Substitutions in a minibinder against a bacterial ACT domain-containing protein

The target, a bacterial ACT domain-containing protein or one domain of it: MSVQLAVFLENHPGKLESITKALAEAGVNIRGFSMASEGEYGVLKILADDPEKAYRVLKERHYTLSRRTVEIALIDDRPGGLHELLTTLSSRQINIEDCYGITLEEGCRAAIVLDVERFPEAEAVLRENGVRLLGEGEQL

The starting binder, 74 residues long: RSMVEILKQRAIDLALQILDIIVKYGLDQFDEKAFDLYDKVPKGAVKTVKEYRELISELESLLKDVEKEAKKKQ

Backbone model:
């Protein structure tokens, strides 16, 4: 299980930049991100190298945010790597509620951030099939 | 449009309304609850008409609390 930040913001020029500026000034590295729009607003998802520091920095600046728990699956960055991961979950009827990918080392390693239903079952299925999951406090 | 689809959209609209008020008035004590309810829709934790009606009821209750606190800051 890993910690992701979720930040609610308006879809305006400069809003995203304000967040990245605040984190940069605090020395927090963004290891991955994803944004989903809901009309005039969006939810920015951030994987920080220091999620607690990132949370404090943004909270002090009065951003609307939450710490969310996710799984991060480590896969081979090669043809079929993602497909094998997805097949493992779908073969057990486990729905993926949200996901996004990060290349860690081109041609070698990638990370897939997973938000799945039934986390305890999903986690067990992934481990049973040899999928490596990022550990608590472990950095990408 | 199915009833589930209509209720899904209403749940999303309510959650975004709550989050907008939270941002506008700096009501960060509600952040976690608002995100918990908002996340249920994209996470597929809510699928049936009954479940959506229950979620909408929770959202309407939270909106009431958030609006009450927002009035204190006007």
């Amino acid at each position: 299980m890993s910690v992701q930040l979720a930040v609610f913001l308006e879809n305006h020029p400069g809003k995203l930049e304000s967040i990245t500026k605040a984190l940069a000034e605090a020395g927090v590295n963004i290891r991955g991100f994803s944004m989903a729009s809901e009309g005039e607003y969006g939810v920015l998802k951030i994987l920080a190298d220091d999620p607690e520091k990132a949370y404090r920095v943004l909270k002090e600046r009065h951003y609307t945010l939450s710490r969310r728990t996710v799984e991060i699956a480590l896969i081979d960055d090669r043809p079929g790597g993602l497909h094998e991961l997805l097949t493992t979950l779908s073969s057990r009827q486990i729905n993926i509620e949200d996901c996004y990918g990060i290349t860690l080392e081109e041609g070698c390693r990638a990370a897939i951030v997973l938000d799945v239903e039934r986390f305890p079952e999903a986690e067990a299925v992934l481990r049973e099939n040899g999928v490596r999951l990022l550990g608590e406090g472990e950095q990408l | 449009r199915s009833m589930v689809e209509i209720l899904k959209q209403r749940a999303i609209d309510l959650a975004l309304q709550i989050l907008d008020i939270i941002v506008k008035y700096g009501l960060d004590q509600f952040d976690e609850k608002a995100f918990d309810l908002y996340d249920k829709v994209p996470k597929g934790a809510v699928k049936t008409v009954k479940e959506y009606r229950e979620l909408i009821s929770e959202l309407e209750s939270l909106l009431k609390d958030v609006e009450k606190e927002a009035k204190k800051k006007q």

The site lies mostly on the target's strands, where A6, F8, Y41, V43 and T64 offer a packing surface among charged residues such as E38, K45, K59 and R68. The binder meets it with helices 1 and 2. All structures and binding effects here come from computation, and none has been measured.

1. Problem: Binder E32, in helix 2, hydrogen-bonds to target S66 and forms a salt bridge with R68. Is E32Q a predicted improvement or a regression? Solution: A regression. The model cannot place this variant reliably, but removing the charge opposite R68 is a likely cause.

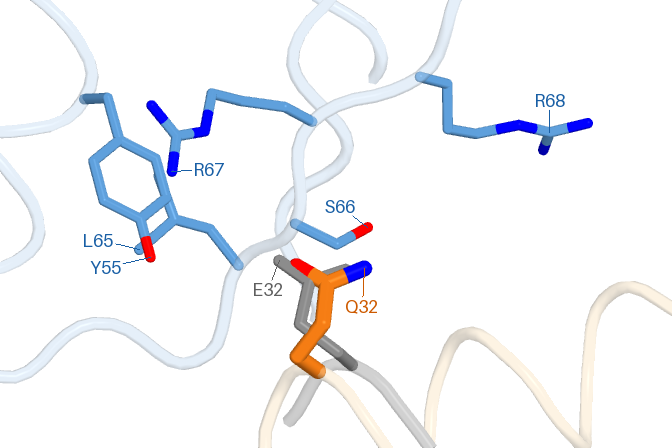
E32Q, with the old side chain gray, the new one orange, and target residues, including S66 and R68, blue. These views use one predicted model apiece and draw its polar contacts as dashes; the discussion ignores those that don't recur across predictions.

2. Problem: Binder D31, in helix 2, pairs with target K59, touches T64 and hydrogen-bonds to the L65 backbone. Which way does D31Y move predicted binding? Solution: Downward. The new contacts are uncertain, though a bulky, neutral tyrosine cannot preserve the salt bridge.

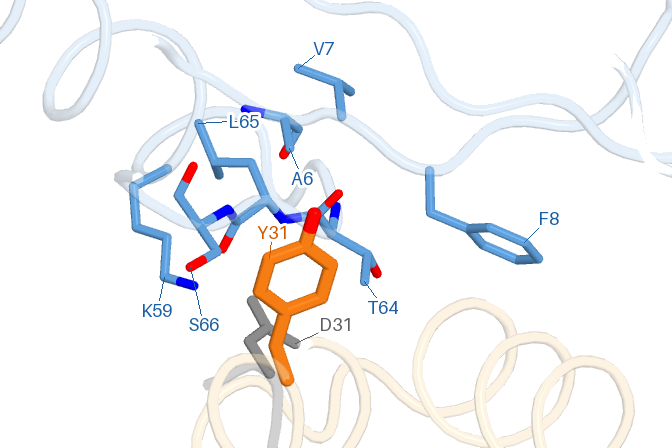
D31Y, laid onto the earlier design's pose, near target K59, T64 and L65.

3. Problem: Binder D28, in helix 2, rests against target K59. Is D28E expected to benefit binding? Solution: No, it is about neutral, and the starting design stays. The geometry is unresolved; keeping the negative charge may be enough.

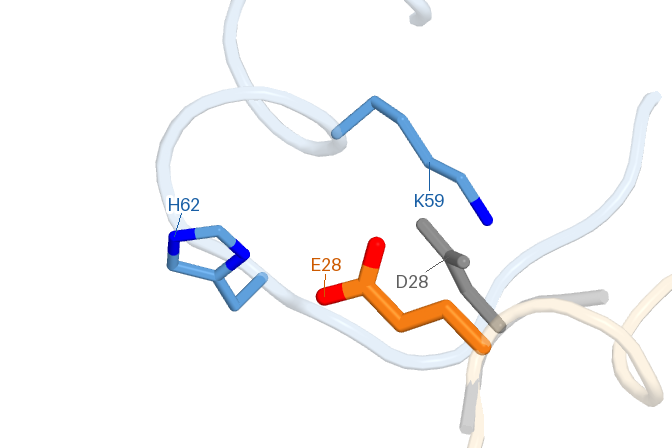
D28E beside target K59 and H62.

4. Problem: Binder L19, in helix 1, lies against target F8. Does L19S tighten or loosen the modelled complex? Solution: It tightens it greatly, giving the best design so far. Serine still touches F8 and adds a hydrogen bond to target T64. Binder Q9 and I12 gain contacts with target E40, and binder A15 with target Y41, although binder E32 loses its packing against target S66. The smaller side chain probably lets helix 1 settle closer.

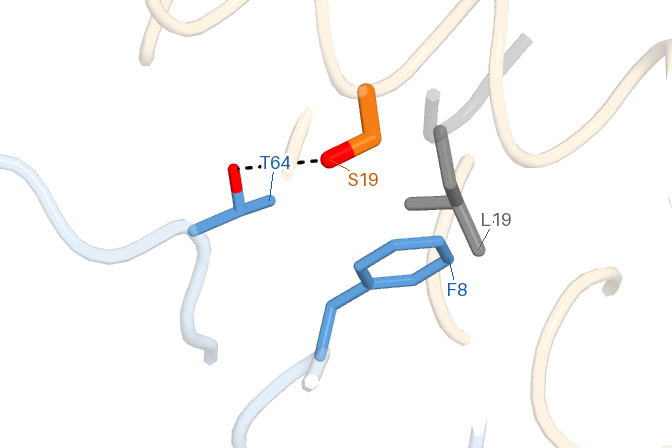
L19S beside target F8 and T64.

5. Problem: With S19 carried forward, binder D39, in helix 2, forms a salt bridge with target K45 and sits near the like-charged D115. True or false: D39N costs predicted binding. Solution: True, and heavily. No dependable structure emerges, but the attraction to K45 seems to outweigh any repulsion from D115.

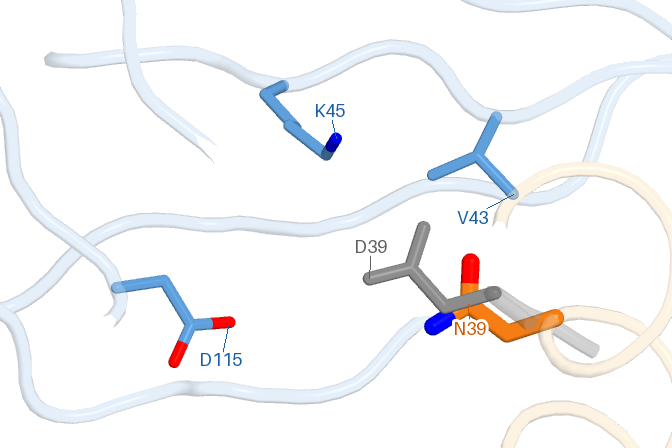
D39N among target V43, K45 and D115.

6. Problem: Binder I12, in helix 1, contacts target E38, E40 and Y41. Does I12R compromise predicted binding relative to the best design so far? Solution: Yes, severely. The variant's placement is uncertain. Despite the acidic neighbours, isoleucine's compact shape may matter more here than an opposite charge.

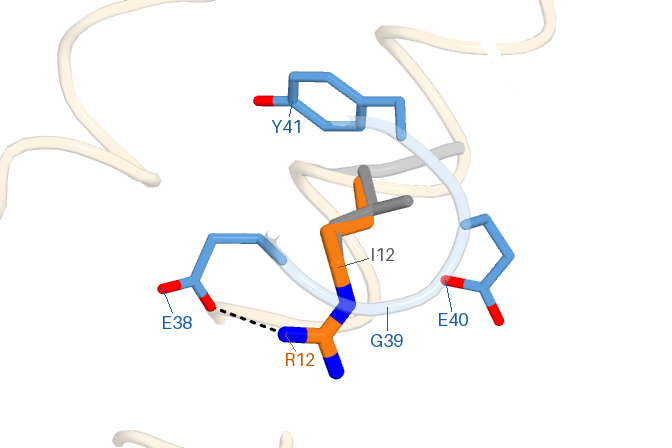
I12R near target E38, E40 and Y41.

7. Problem: Binder A15, in helix 1, touches target Y41. Is A15L an improvement or a regression in computed binding? Solution: A large regression. Leucine reaches both target F8 and Y41, but binder S19 loses its hydrogen bond to target T64, and binder P42 leaves target S37. The added bulk may prop the surfaces apart.

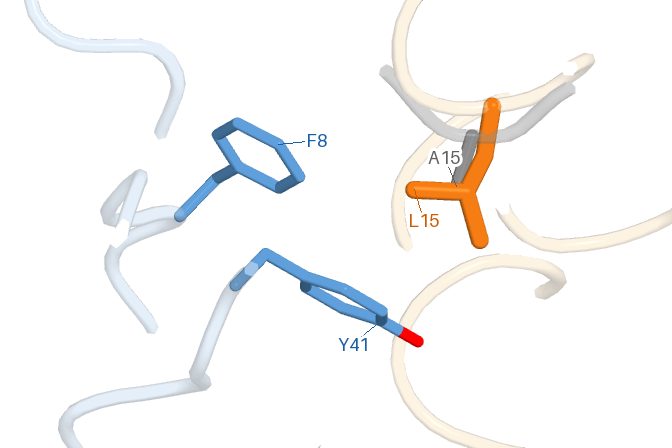
A15L beside target F8 and Y41.

8. Problem: Binder P42, in helix 2, sits against target A36, S37 and Y41. In which direction does P42S send modelled binding? Solution: Downward. Serine keeps only Y41, and binder K43 loses a salt bridge with target E97. Binder Y38 and V41 gain packing against target Y41, which apparently cannot replace the fit of the proline ring.

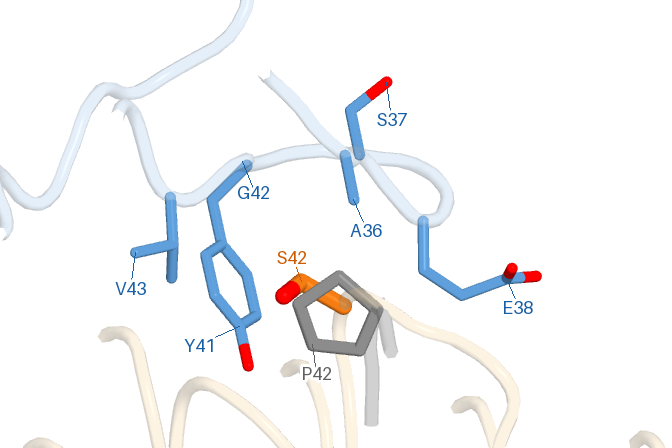
P42S near target A36, S37 and Y41.

9. Problem: Binder Y38, in helix 2, leans on target F8 and hydrogen-bonds through its backbone to target Y41. Can Y38M be regarded as beneficial? Solution: No, it is predicted to be detrimental. Both contacts persist, while binder D13 comes near the like-charged target E40. A flexible chain may cover F8 less well than a ring does.

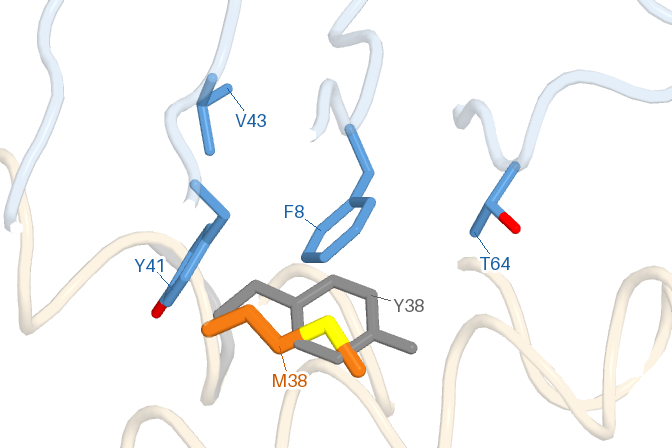
Y38M beside target F8 and Y41.

10. Problem: Binder S19 touches target F8 and hydrogen-bonds to T64. In the model, does S19F tighten or loosen the complex? Solution: It loosens it greatly. Phenylalanine contacts both residues without the hydrogen bond, and the binder shifts. Despite new contacts elsewhere, binder K8 loses its salt bridge to target E38, and binder Q9 its hydrogen bond to target E40. A large residue here seems to displace helix 1.

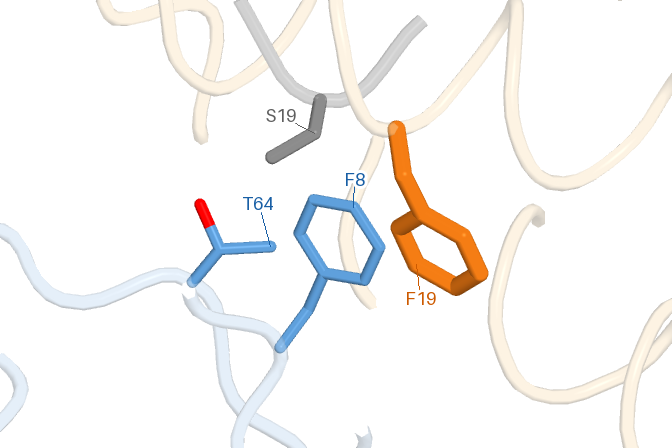
S19F beside target F8 and T64.

11. Problem: Binder P42 meets target A36, S37 and Y41. True or false: P42N sacrifices predicted binding. Solution: True, a great deal of it. The model settles on no trustworthy arrangement; a polar amide is presumably a poor substitute for the small nonpolar ring.

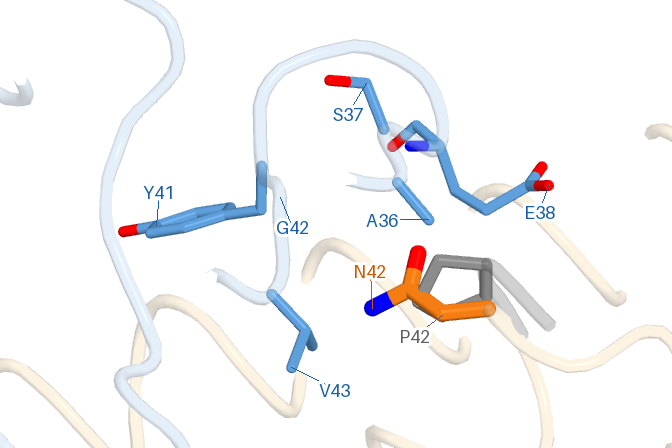
P42N near target A36, S37 and Y41.

12. Problem: Binder Y38 contacts target F8 and bonds through its backbone to target Y41. Does Y38I compromise computed binding? Solution: Yes. Isoleucine retains both interactions and adds packing against Y41, while binder D13 again approaches target E40. The contacts explain little, but hydrophobicity alone appears insufficient.

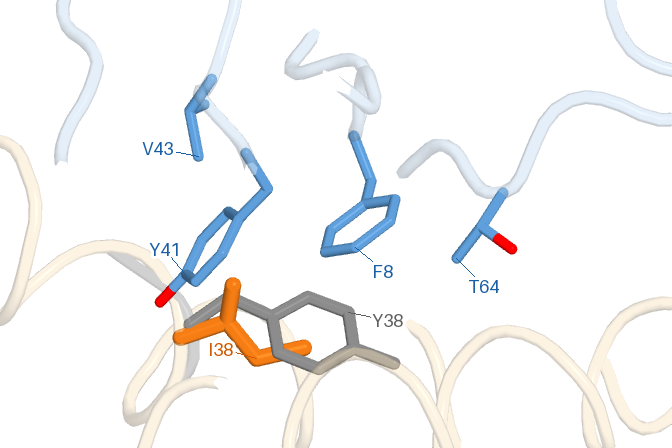
Y38I beside target F8 and Y41.

13. Problem: Binder V23, in helix 1, rests on target T64. Is V23N a predicted improvement or a regression? Solution: A large regression, even though asparagine hydrogen-bonds to T64. That bond may not repay the lost nonpolar contact and the cost of stripping water from an amide.

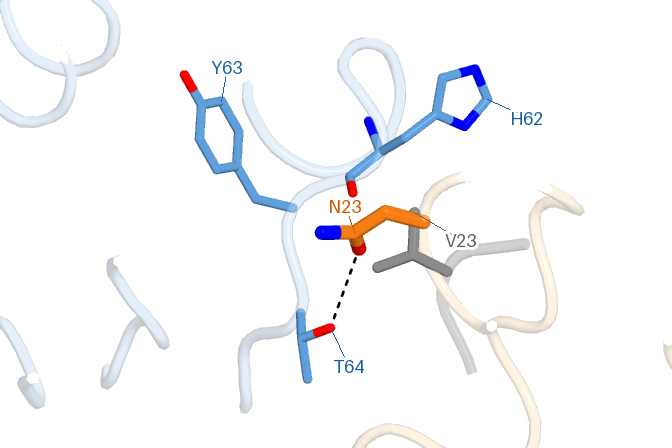
V23N near target H62, Y63 and T64.

14. Problem: Binder I12 lies against target E38, E40 and Y41. Which way does predicted binding go with I12N? Solution: Sharply downward. The contacts cannot be assigned reliably. Asparagine is fairly compact too, so nonpolar character probably matters at this position.

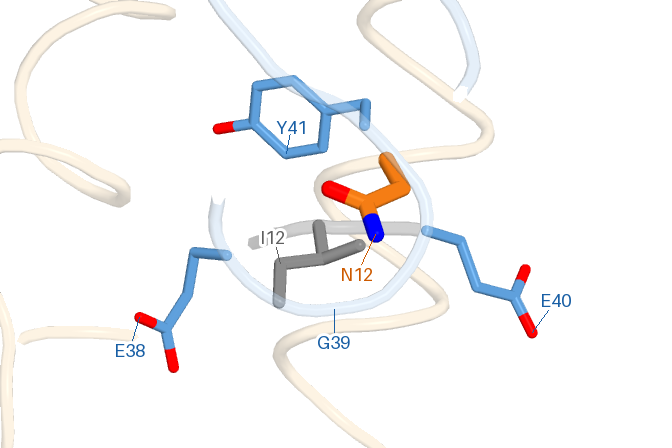
I12N near target E38, E40 and Y41.

15. Problem: Binder I12 offers an aliphatic side chain to target E38, E40 and Y41. Is the aromatic substitution I12F beneficial in the model? Solution: No, it is strongly detrimental. The binder moves, and the ring lies against target F8, L9, E10 and Y41. Binder Q9 loses its bond to target E40, and binder A15 trades target Y41 for F8. The ring seems too large for isoleucine's place.

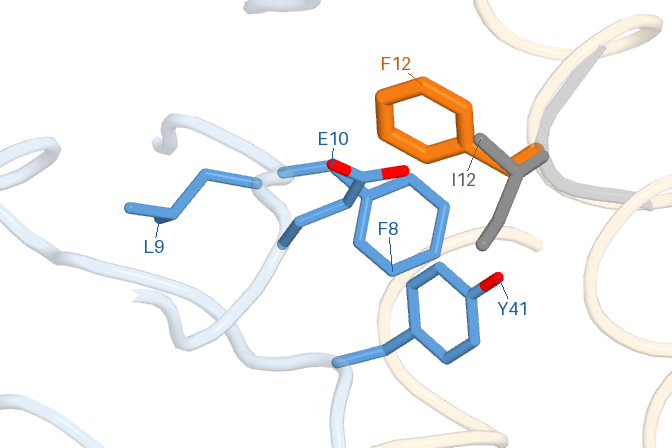
I12F, with the old binder laid onto the new pose, near target F8, L9, E10 and Y41.

16. Problem: Binder P42 adjoins target A36, S37 and Y41. Does P42R tighten or loosen the computed complex? Solution: It loosens it greatly. There is no reliable structure to inspect, but a long, charged side chain plausibly fits poorly this close to the strand.

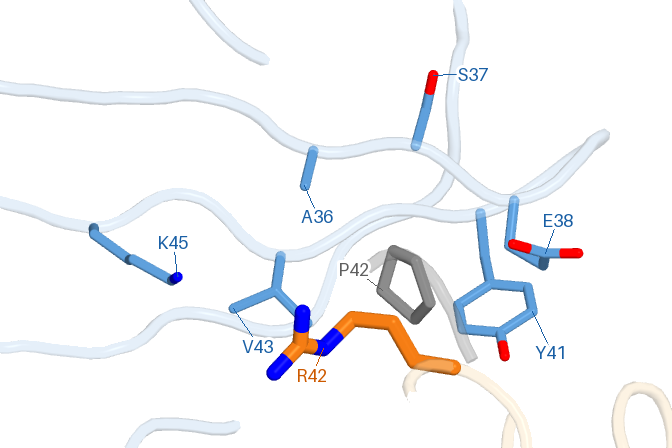
P42R near target A36, S37, Y41 and K45.

17. Problem: Binder F35, in helix 2, spans target A6, V7, F8, V43, T64, L65 and S66. True or false: F35I costs predicted binding. Solution: False; it gains, and this variant becomes the best design so far. Isoleucine gives up V7 and V43 but keeps the rest. Binder D31, Y38 and D39 gain packing against target T64, Y41 and V43, respectively, suggesting that the smaller residue seats helix 2 better. The losses include binder D28's salt bridge to target K59 and binder S19's hydrogen bond to target T64, so serine's value may lie mainly in its size.

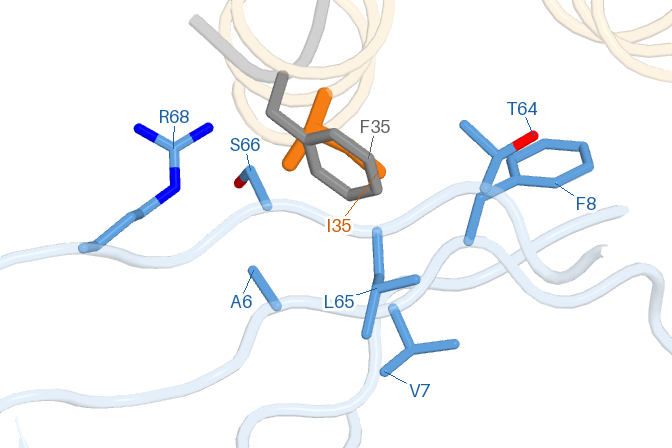
F35I among target A6, F8, T64, L65 and S66.

18. Problem: With I35 carried forward, binder Y38 touches target F8 and Y41 and retains its backbone hydrogen bond to Y41. Does Y38F compromise predicted binding? Solution: No, it roughly matches the best design so far, which keeps Y38. The contacts are unchanged, suggesting that the ring matters and the hydroxyl adds little.

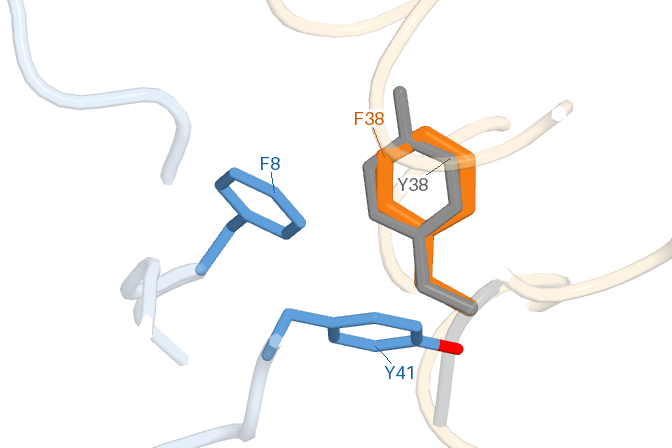
Y38F beside target F8 and Y41.

The best design overall is L19S/F35I, predicted to bind far better than the start: RSMVEILKQRAIDLALQISDIIVKYGLDQFDEKAIDLYDKVPKGAVKTVKEYRELISELESLLKDVEKEAKKKQ

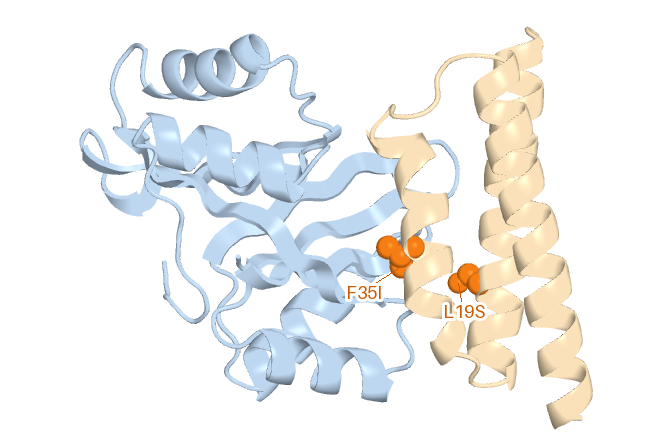
The final complex, with the target pale blue, the binder pale orange and the L19S/F35I side chains as orange spheres.

The predictions favor a binder that fits closely around target F8, Y41 and T64. On binder helix 1, that means small residues at 15 and 19 (alanine and serine) and branched nonpolar ones at 12 and 23 (isoleucine and valine). On helix 2, they favor isoleucine over phenylalanine at 35, an aromatic ring at 38 and proline at 42.

Around this core, they favor acidic binder residues at 31 and 39, facing target K59 and K45, and glutamate at 32, though that position is tested only in the starting design. The things to avoid in the binder are neutralizing those acids, adding bulk at 12, 15 or 19, and placing polar side chains at 12, 23 or 42.